# Side-chain substitutions in a minibinder against a putative gamma-glutamylcyclotransferase

The target is a putative gamma-glutamylcyclotransferase from Brassicaceae.

Target sequence: MTSSDHSPSHNVFVYGSFQEPAIVGLILECTPVIVSAQLHGFHRYRLKGRLHPCIAPSETGVINGKVLTGLTDSQLQNLDMIEGAEYERKTVEVVLTDTSQKMQVEAFIWANKDDPDMYGEWDFEEWKRLHMEKFIEASKKFIEWKKNPDGRGREEFEKFVQEDPPVA

Starting minibinder: SLAEQAAFDREQLEELFEVAEEYGIDLRDPEGLDILDDVIENPENYSEDEEGGISLNALMNIIFFRLIERLLAFRERRRRQ

Predicted starting complex, target first:
């Protein structure tokens, strides 16, 4: 019997900005197959002072999100570092929207379920309306800067950063 | 060369931290591992040459993500004033 020579692949349920393929491409430097899914039993909260959401257990909660499929060990490690110690990675069950099939995936759950910074409900349509274009613009400028450290990419990224000067 | 590339990546990372400082943006995890402190204290985990380490390029992406997210949050708070 021939042994498989591929690394175990990982499937990750994402529910914030990583639902946008352009952002996944910047941060994980890959283009995974992305499928729509629902996670039940969790509520998606806002976090004070942040634009990104978190999730924590809630018996009646339903979260619409995406599964990033086929991530490598290295890509999952990068996600662990991005999320940091504020999140715990756990295996959860999602329902794939297109097929209604159930799937076991990894998700990043807020580690402190009683965190007073969690509030309200995070809304992807609101985030897309208010912040997505600026985030994608910054991401494109950052990519250009990484490719051309001394060229126009840096200048354009710094211009974006200085658009709203520091509070006096 | 790999050494030259690593030097460029580290310089860009330091520039991201300088931008964060200019705006008073804290890039550390308030209740978790501070990625900057971890890079300083455990540099072997961030070696380009070792398996299981995170590359400087990946670290740059992580720091960029935090910086932009918090910068846009800062701008949103100012806009509401």
């Amino acid at each position: 019997m021939t042994s498989s020579d591929h690394s175990p692949s990982h499937n990750v349920f994402v529910y914030g900005s990583f639902q946008e393929p352009a952002i996944v491409g910047l941060i994980l430097e890959c283009t995974p197959v992305i499928v729509s899914a629902q996670l039940h039993g969790f509520h998606r909260y806002r976090l004070k002072g942040r634009l990104h959401p978190c999730i924590a257990p809630s018996e009646t909660g339903v979260i619409n999100g995406k599964v990033l499929t086929g991530l490598t060990d290295s890509q999952l490690q990068n996600l662990d570092m991005i999320e940091g110690a504020e999140y715990e990675r756990k295996t959860v069950e999602v329902v794939l929207t297109d097929t209604s099939q159930k799937m076991q995936v990894e998700a990043f759950i807020w580690a402190n379920k009683d965190d007073p910074d969690m509030y309200g409900e995070w809304d992807f349509e609101e985030w897309k309306r208010l912040h997505m274009e600026k985030f994608i613009e910054a991401s494109k400028k950052f990519i250009e800067w990484k490719k051309n450290p001394d060229g126009r990419g840096r200048e354009e990224f710094e211009k974006f950063v200085q658009e709203d000067p520091p509070v006096a | 060369s790999l050494a030259e590339q690593a030097a460029f990546d580290r310089e860009q990372l330091e520039e991201l931290f300088e931008v964060a400082e200019e705006y008073g943006i804290d890039l550390r995890d308030p209740e978790g591992l501070d990625i900057l402190d971890d890079v300083i204290e455990n540099p072997e985990n961030y070696s380009e040459d070792e398996e299981g380490g995170i590359s400087l390029n990946a670290l740059m992406n992580i720091i960029f993500f935090r910086l932009i997210e918090r910068l846009l949050a800062f701008r949103e708070r100012r806009r509401r004033q």

All structures here are computed, so every effect on binding is a prediction rather than a measurement.

## L16Q and G32A

The first candidate carries L16Q in helix 1 and G32A in helix 2, and predicted affinity rises. Binder L16 rests against target F142, W145 and F157, whereas neither Q16 nor A32 holds a lasting contact. The binder shifts, bringing its L27 to target V161 and its R28 to target Q162. The gain may come from this repositioning, since the new side chains do not explain it directly. The candidate becomes the template, the best design so far, on which further substitutions are made.

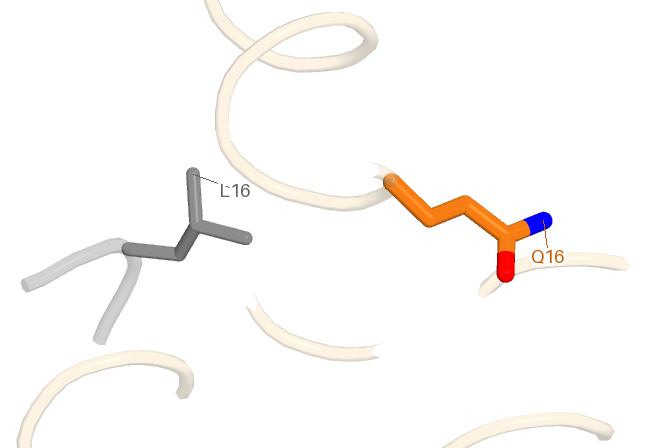
L16Q with the old binder overlaid on the new pose, the old side chain gray and the new one orange; target residues, blue in close-ups, are too distant to appear here. Each close-up shows one of several predicted models, with close polar atoms joined by dashes; the text goes by what most predictions agree on, which may be fewer bonds.

## D9Y and E31A

With D9Y in helix 1 and E31A in helix 2, computed binding goes up. Binder D9 has no stable partner, but Y9 lies against target W145, K146 and P149 and hydrogen-bonds to the K146 backbone. Tyrosine suits such a patch, offering a flat ring for packing and a polar hydroxyl. The pose shifts again, and binder F8, Q12 and L13 join the interface. Position 31 stays out of contact, making Y9 the likelier contributor, though it is not tested alone. Both substitutions enter the template.

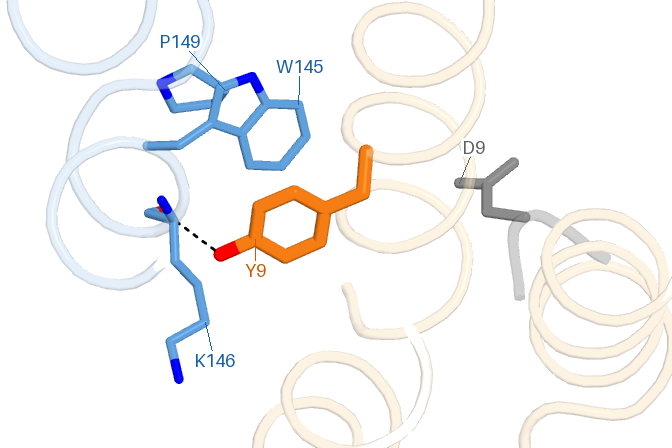
D9Y beside target W145, K146 and P149, with the old binder overlaid on the new pose.

## F65M and L71S

Combining F65M and L71S in helix 3 gives a candidate that ranks far worse. Binder F65 fills a hydrophobic pocket formed by target F18, I27, I82 and F135, while the slimmer methionine reaches only I27 and F135. Binder L71 covers target F160 and V161, and serine retains only V161. Lost nonpolar packing at either site could explain the drop. The template is unchanged.

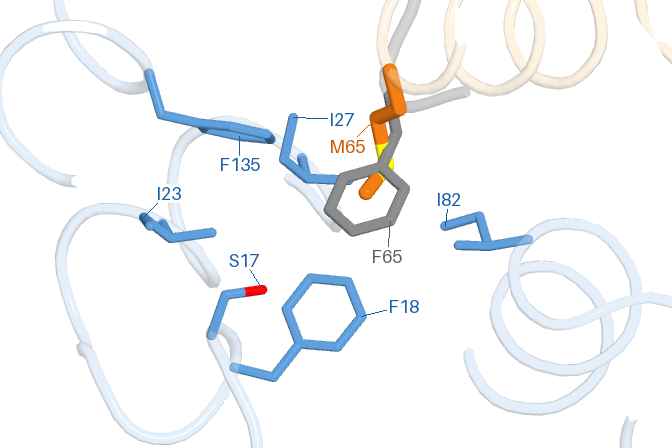
F65M among target S17, F18, I23, I27, I82 and F135.

## F64A and L67V

F64A and L67V, both in helix 3, leave predicted affinity about level. Binder F64 touches target F142, W145 and K146, and alanine keeps just F142. Shortening binder L67 to valine removes its own contact with that ring. The lost packing appears dispensable, a reminder that some visible contacts contribute little. Neither substitution is kept.

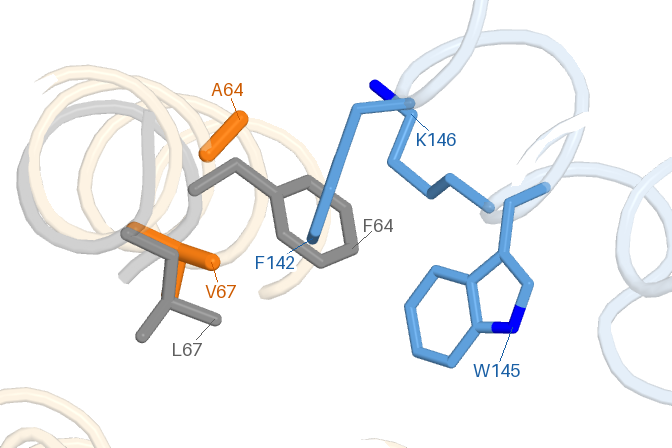
F64A and L67V near target F142, W145 and K146.

## E15D

After the single substitution E15D in helix 1, computed binding is essentially unchanged. Binder E15 both leans on target R154 and forms a salt bridge with it. The shorter aspartate gives up the packing but preserves the bridge, suggesting that the extra side-chain length matters little. The template retains E15.

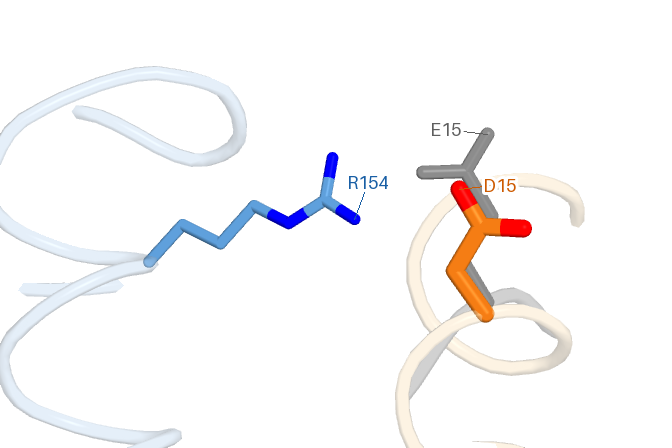
E15D next to target R154.

## Q12Y and I68M

The modelled interaction gets weaker with Q12Y in helix 1 and I68M in helix 3. Binder Y12 packs against target W145, R154 and F157 but lacks glutamine's hydrogen bond to R154. Binder M68 keeps target F135 and A138 while trading S139 and F142 for F160. Binder Y9 also loses its hydrogen bond to the target backbone. Either replacement may disturb the fit, and both are discarded.

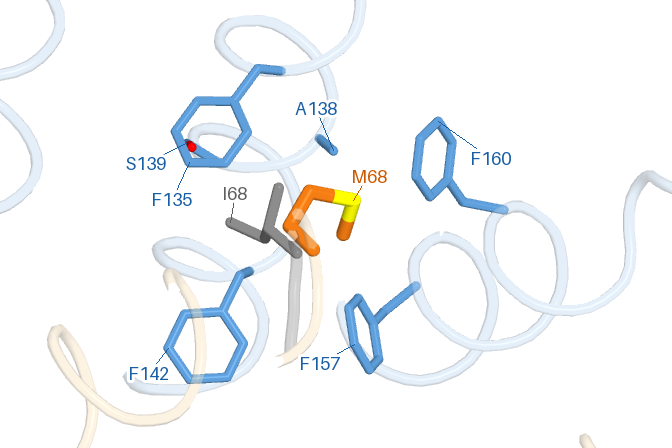
I68M with target F135, A138, S139, F142, F157 and F160.

## Y23K

Y23K alone, in helix 1, ranks better. Binder Y23 touches target Q162 and hydrogen-bonds to it, while lysine keeps only the packing. Nearby, binder I25 now reaches target Q162, and binder L27 reaches target V161. Removing the bulky ring may let this stretch settle closer, outweighing the lost hydrogen bond. K23 joins the template.

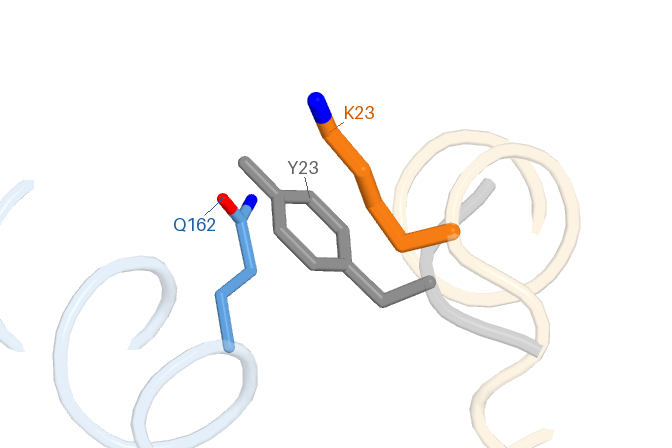
Y23K beside target Q162.

## N61D and I68K

When N61D and I68K are introduced into helix 3, predicted affinity falls sharply. The candidate cannot be placed reliably on the target, so only the old contacts offer clues. Binder N61 hydrogen-bonds to target E29, K146 and the I27 backbone; aspartate would remove its donor group and put a negative charge near E29. Binder I68 sits against target F135, A138 and S139, where lysine would probably bury a charge. Either problem might suffice, and the template stands.

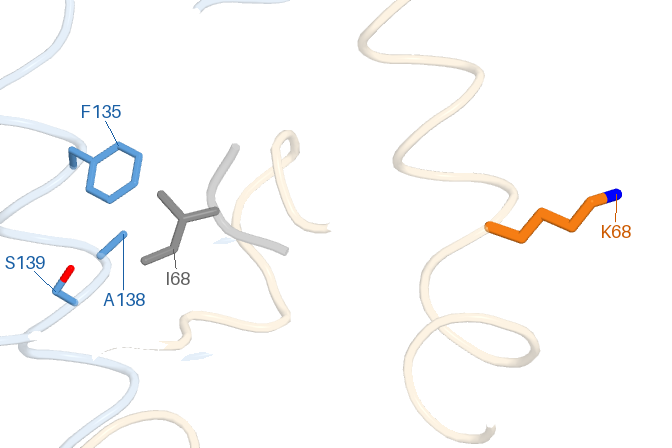
I68K overlaid on the earlier design's pose, near target F135, A138 and S139.

## F64I and E69Q

The helix 3 pair F64I and E69Q makes the modelled interaction stronger. In the template, binder F64 contacts target F142 and F157, whereas isoleucine nestles against F142, I143 and K146. Binder E69 only grazes target L51, H52 and F135, but glutamine packs against H52 and F135. A compact hydrophobe may fit better at 64, and a neutral amide should be easier to bury than a carboxylate at 69. Binder R75 also gains a salt bridge to target E163. The credit cannot be divided, and both substitutions are carried forward.

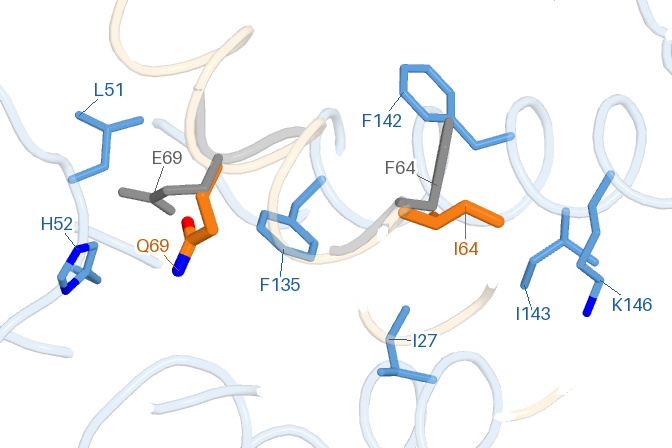
F64I and E69Q with target I27, L51, H52, F135, F142, I143 and K146.

## I64W

Computed binding goes down with I64W in helix 3. Tryptophan keeps target F142 but leaves I143 and K146 for L26, I27 and S139. Meanwhile binder I68 loses target F142, and binder I54 loses target M81. The large ring seems to find new contacts at the expense of others, which fits the earlier hint that position 64 needs little bulk. The template keeps I64.

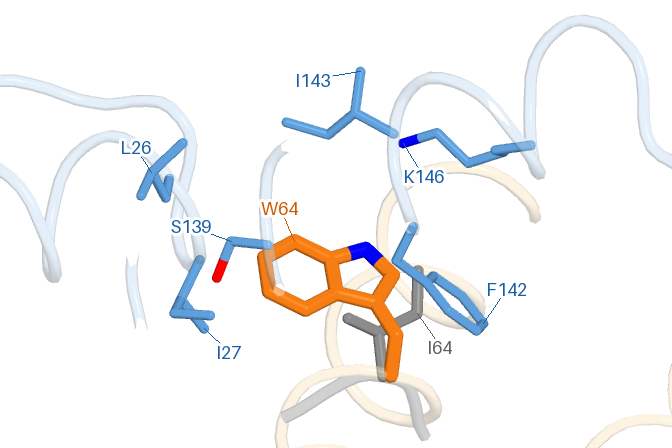
I64W among target L26, I27, S139, F142, I143 and K146.

## Q12E and I64R

A candidate with Q12E in helix 1 and I64R in helix 3 ranks far worse. Binder R64 still touches target F142 and I143, but its positive charge lies close to target K146. Binder residue 12 moves from target P149 to W145, and binder F8, Y9 and L13 each lose an interaction. Charge repulsion is a plausible cause, although Q12E may share the blame. Neither is adopted.

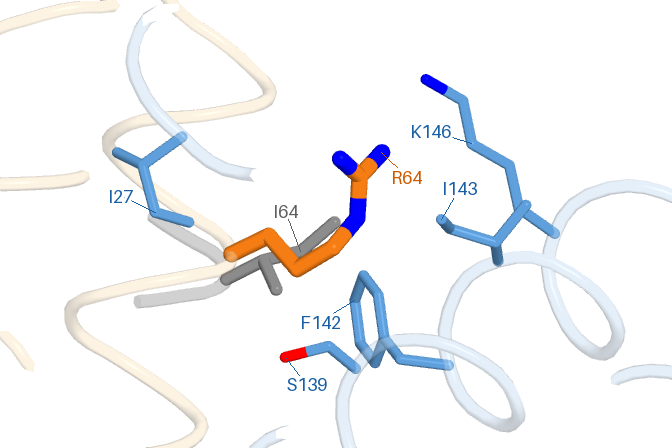
I64R near target I27, S139, F142, I143 and K146.

## E50L and L72D

With E50L in a loop and L72D in helix 3, predicted affinity falls steeply. No trustworthy bound arrangement emerges. In the template, binder E50 merely brushes target S74, while binder L72 lies on target K134 and F135. L72D is therefore the stronger suspect, because a short, charged side chain is a poor partner for an aromatic surface. The template stays as it is.

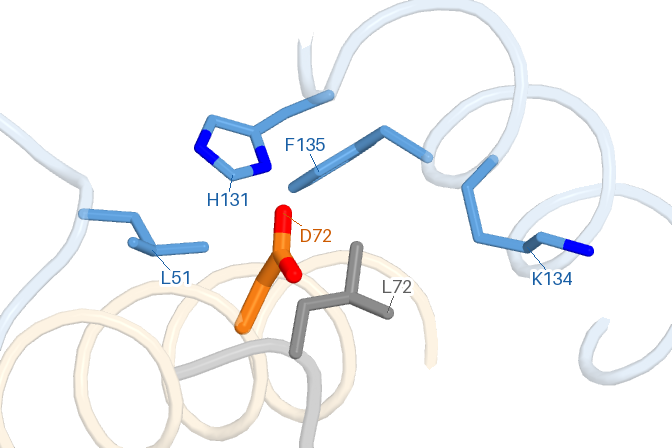
L72D overlaid on the earlier design's pose, beside target L51, H131, K134 and F135.

## Q16V and I68L

Q16V in helix 1 and I68L in helix 3 make the modelled interaction much weaker. Binder Q16, initially without a partner, by now packs against target W145, F157 and E158 and hydrogen-bonds to E158. Valine retains only F157. Binder L68 touches the same target residues as isoleucine, although binder L72 loses target K134. The visible losses point toward position 16, but leucine's different branching could also matter. The candidate is set aside.

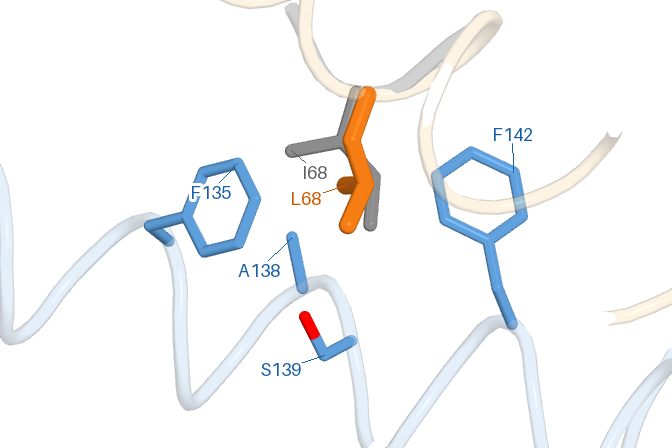
I68L against target F135, A138, S139 and F142.

## L72Q and E76M

Pairing L72Q with E76M in helix 3 sends computed binding down. Binder Q72 keeps target F135, exchanges K134 for L51 and hydrogen-bonds to the H131 backbone. Binder M76 keeps target L51 but loses H131, and the salt bridge from binder R75 to target E163 disappears. The new polar contacts apparently do not repay these losses, consistent with a preference for a hydrophobe at 72. The template is retained.

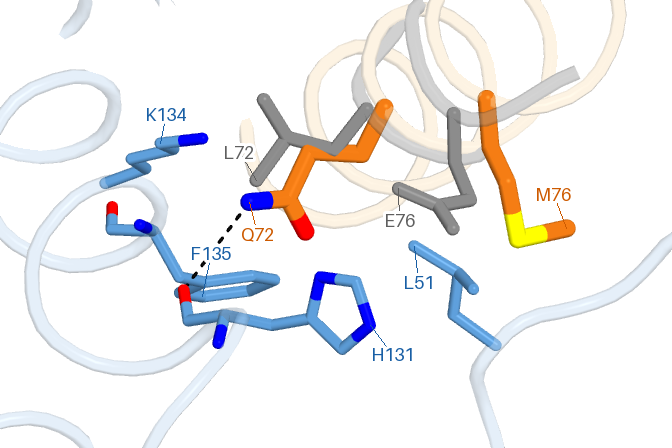
L72Q and E76M with target L51, H131, K134 and F135.

## F8H and A58L

This candidate, with F8H in helix 1 and A58L in helix 3, ranks about the same. Binder H8 preserves phenylalanine's contact with target P149 and adds a hydrogen bond to D150. Binder A58 only skims target N78, whereas leucine reaches target E29. Binder K23, I25 and I54 lose contacts, so gains and losses may cancel. Neither substitution goes forward.

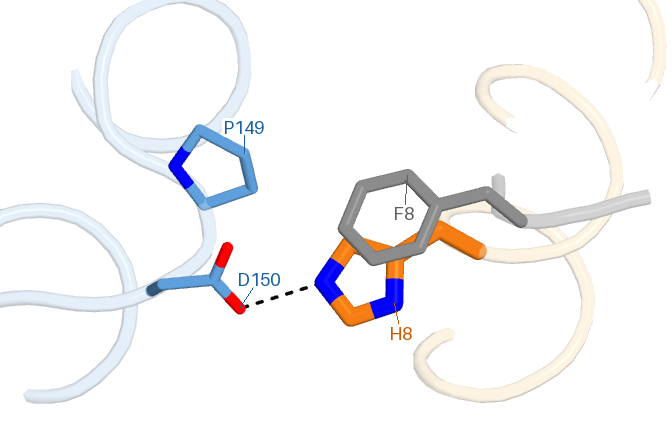
F8H beside target P149 and D150.

## L13F and E76Y

Predicted affinity falls when L13F in helix 1 accompanies E76Y in helix 3. Both rings keep their predecessors' partners: target W145 for position 13, and target L51 and H131 for position 76. These local contacts do not explain the result. Among the changes elsewhere, binder Y9, I54 and L71 lose packing, perhaps as the interface adjusts to the added bulk. The template keeps L13 and E76.

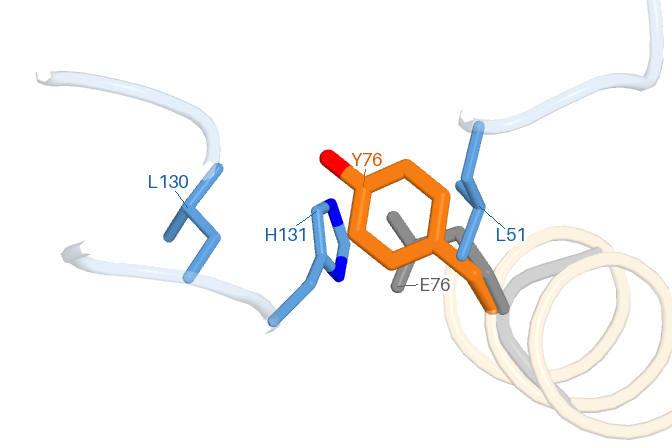
E76Y near target L51, L130 and H131.

## L59F and R75L

With L59F and R75L in helix 3, computed binding goes down sharply. Binder residue 59 touches target M81 as either leucine or phenylalanine. Binder R75 forms a salt bridge with target E163 despite the nearby positive charge of target K134, while L75 hardly reaches target P165. Binder R79 also loses target A168. The missing salt bridge is the likeliest cause, though a cost from F59 cannot be excluded. Both substitutions are dropped.

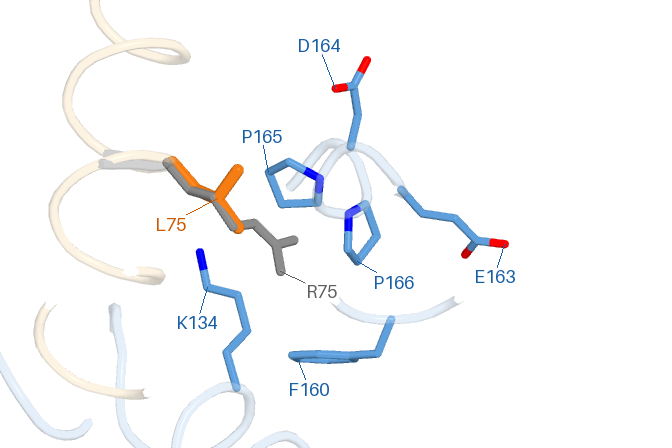
R75L with target K134, F160, E163, D164, P165 and P166.

## The resulting design

The best design overall carries D9Y, L16Q, Y23K, E31A, G32A, F64I and E69Q. It ranks far better than the starting minibinder, and its interface is predicted with confidence.

Final sequence: SLAEQAAFYREQLEEQFEVAEEKGIDLRDPAALDILDDVIENPENYSEDEEGGISLNALMNIIIFRLIQRLLAFRERRRRQ

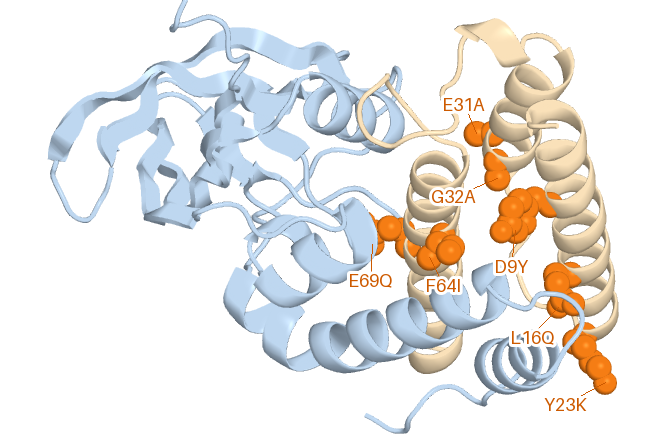
The whole final complex, with the target pale blue, the binder pale orange and side chains that differ from the start as orange spheres.

## What this target wants from a binder

The predictions favor a closely fitted hydrophobic face on binder helix 3. It has an aromatic F65 in the pocket of target F18, I27, I82 and F135, a branched I68 against target F135, A138, S139 and F142, and leucines at 71 and 72. Binder position 64 does well with a compact hydrophobe such as isoleucine. Most of these preferences are inferred from paired substitutions, so their individual weights remain uncertain.

Around that face, the favored designs keep neutral amides at binder positions 61 and 69, and an arginine at 75 to pair with target E163. On helix 1, they place Y9 against target K146 and P149, Q16 within hydrogen-bonding reach of target E158, either acidic residue at 15 opposite target R154, and lysine rather than tyrosine at 23.

The predictions argue against charges at binder positions 64, 68 and 72, against trimming F65 and L71 together, and against giving up the polar contacts of Q16, N61 or R75. They also discourage adding bulk for its own sake, whether as tryptophan at 64 or as aromatic rings at both 13 and 76.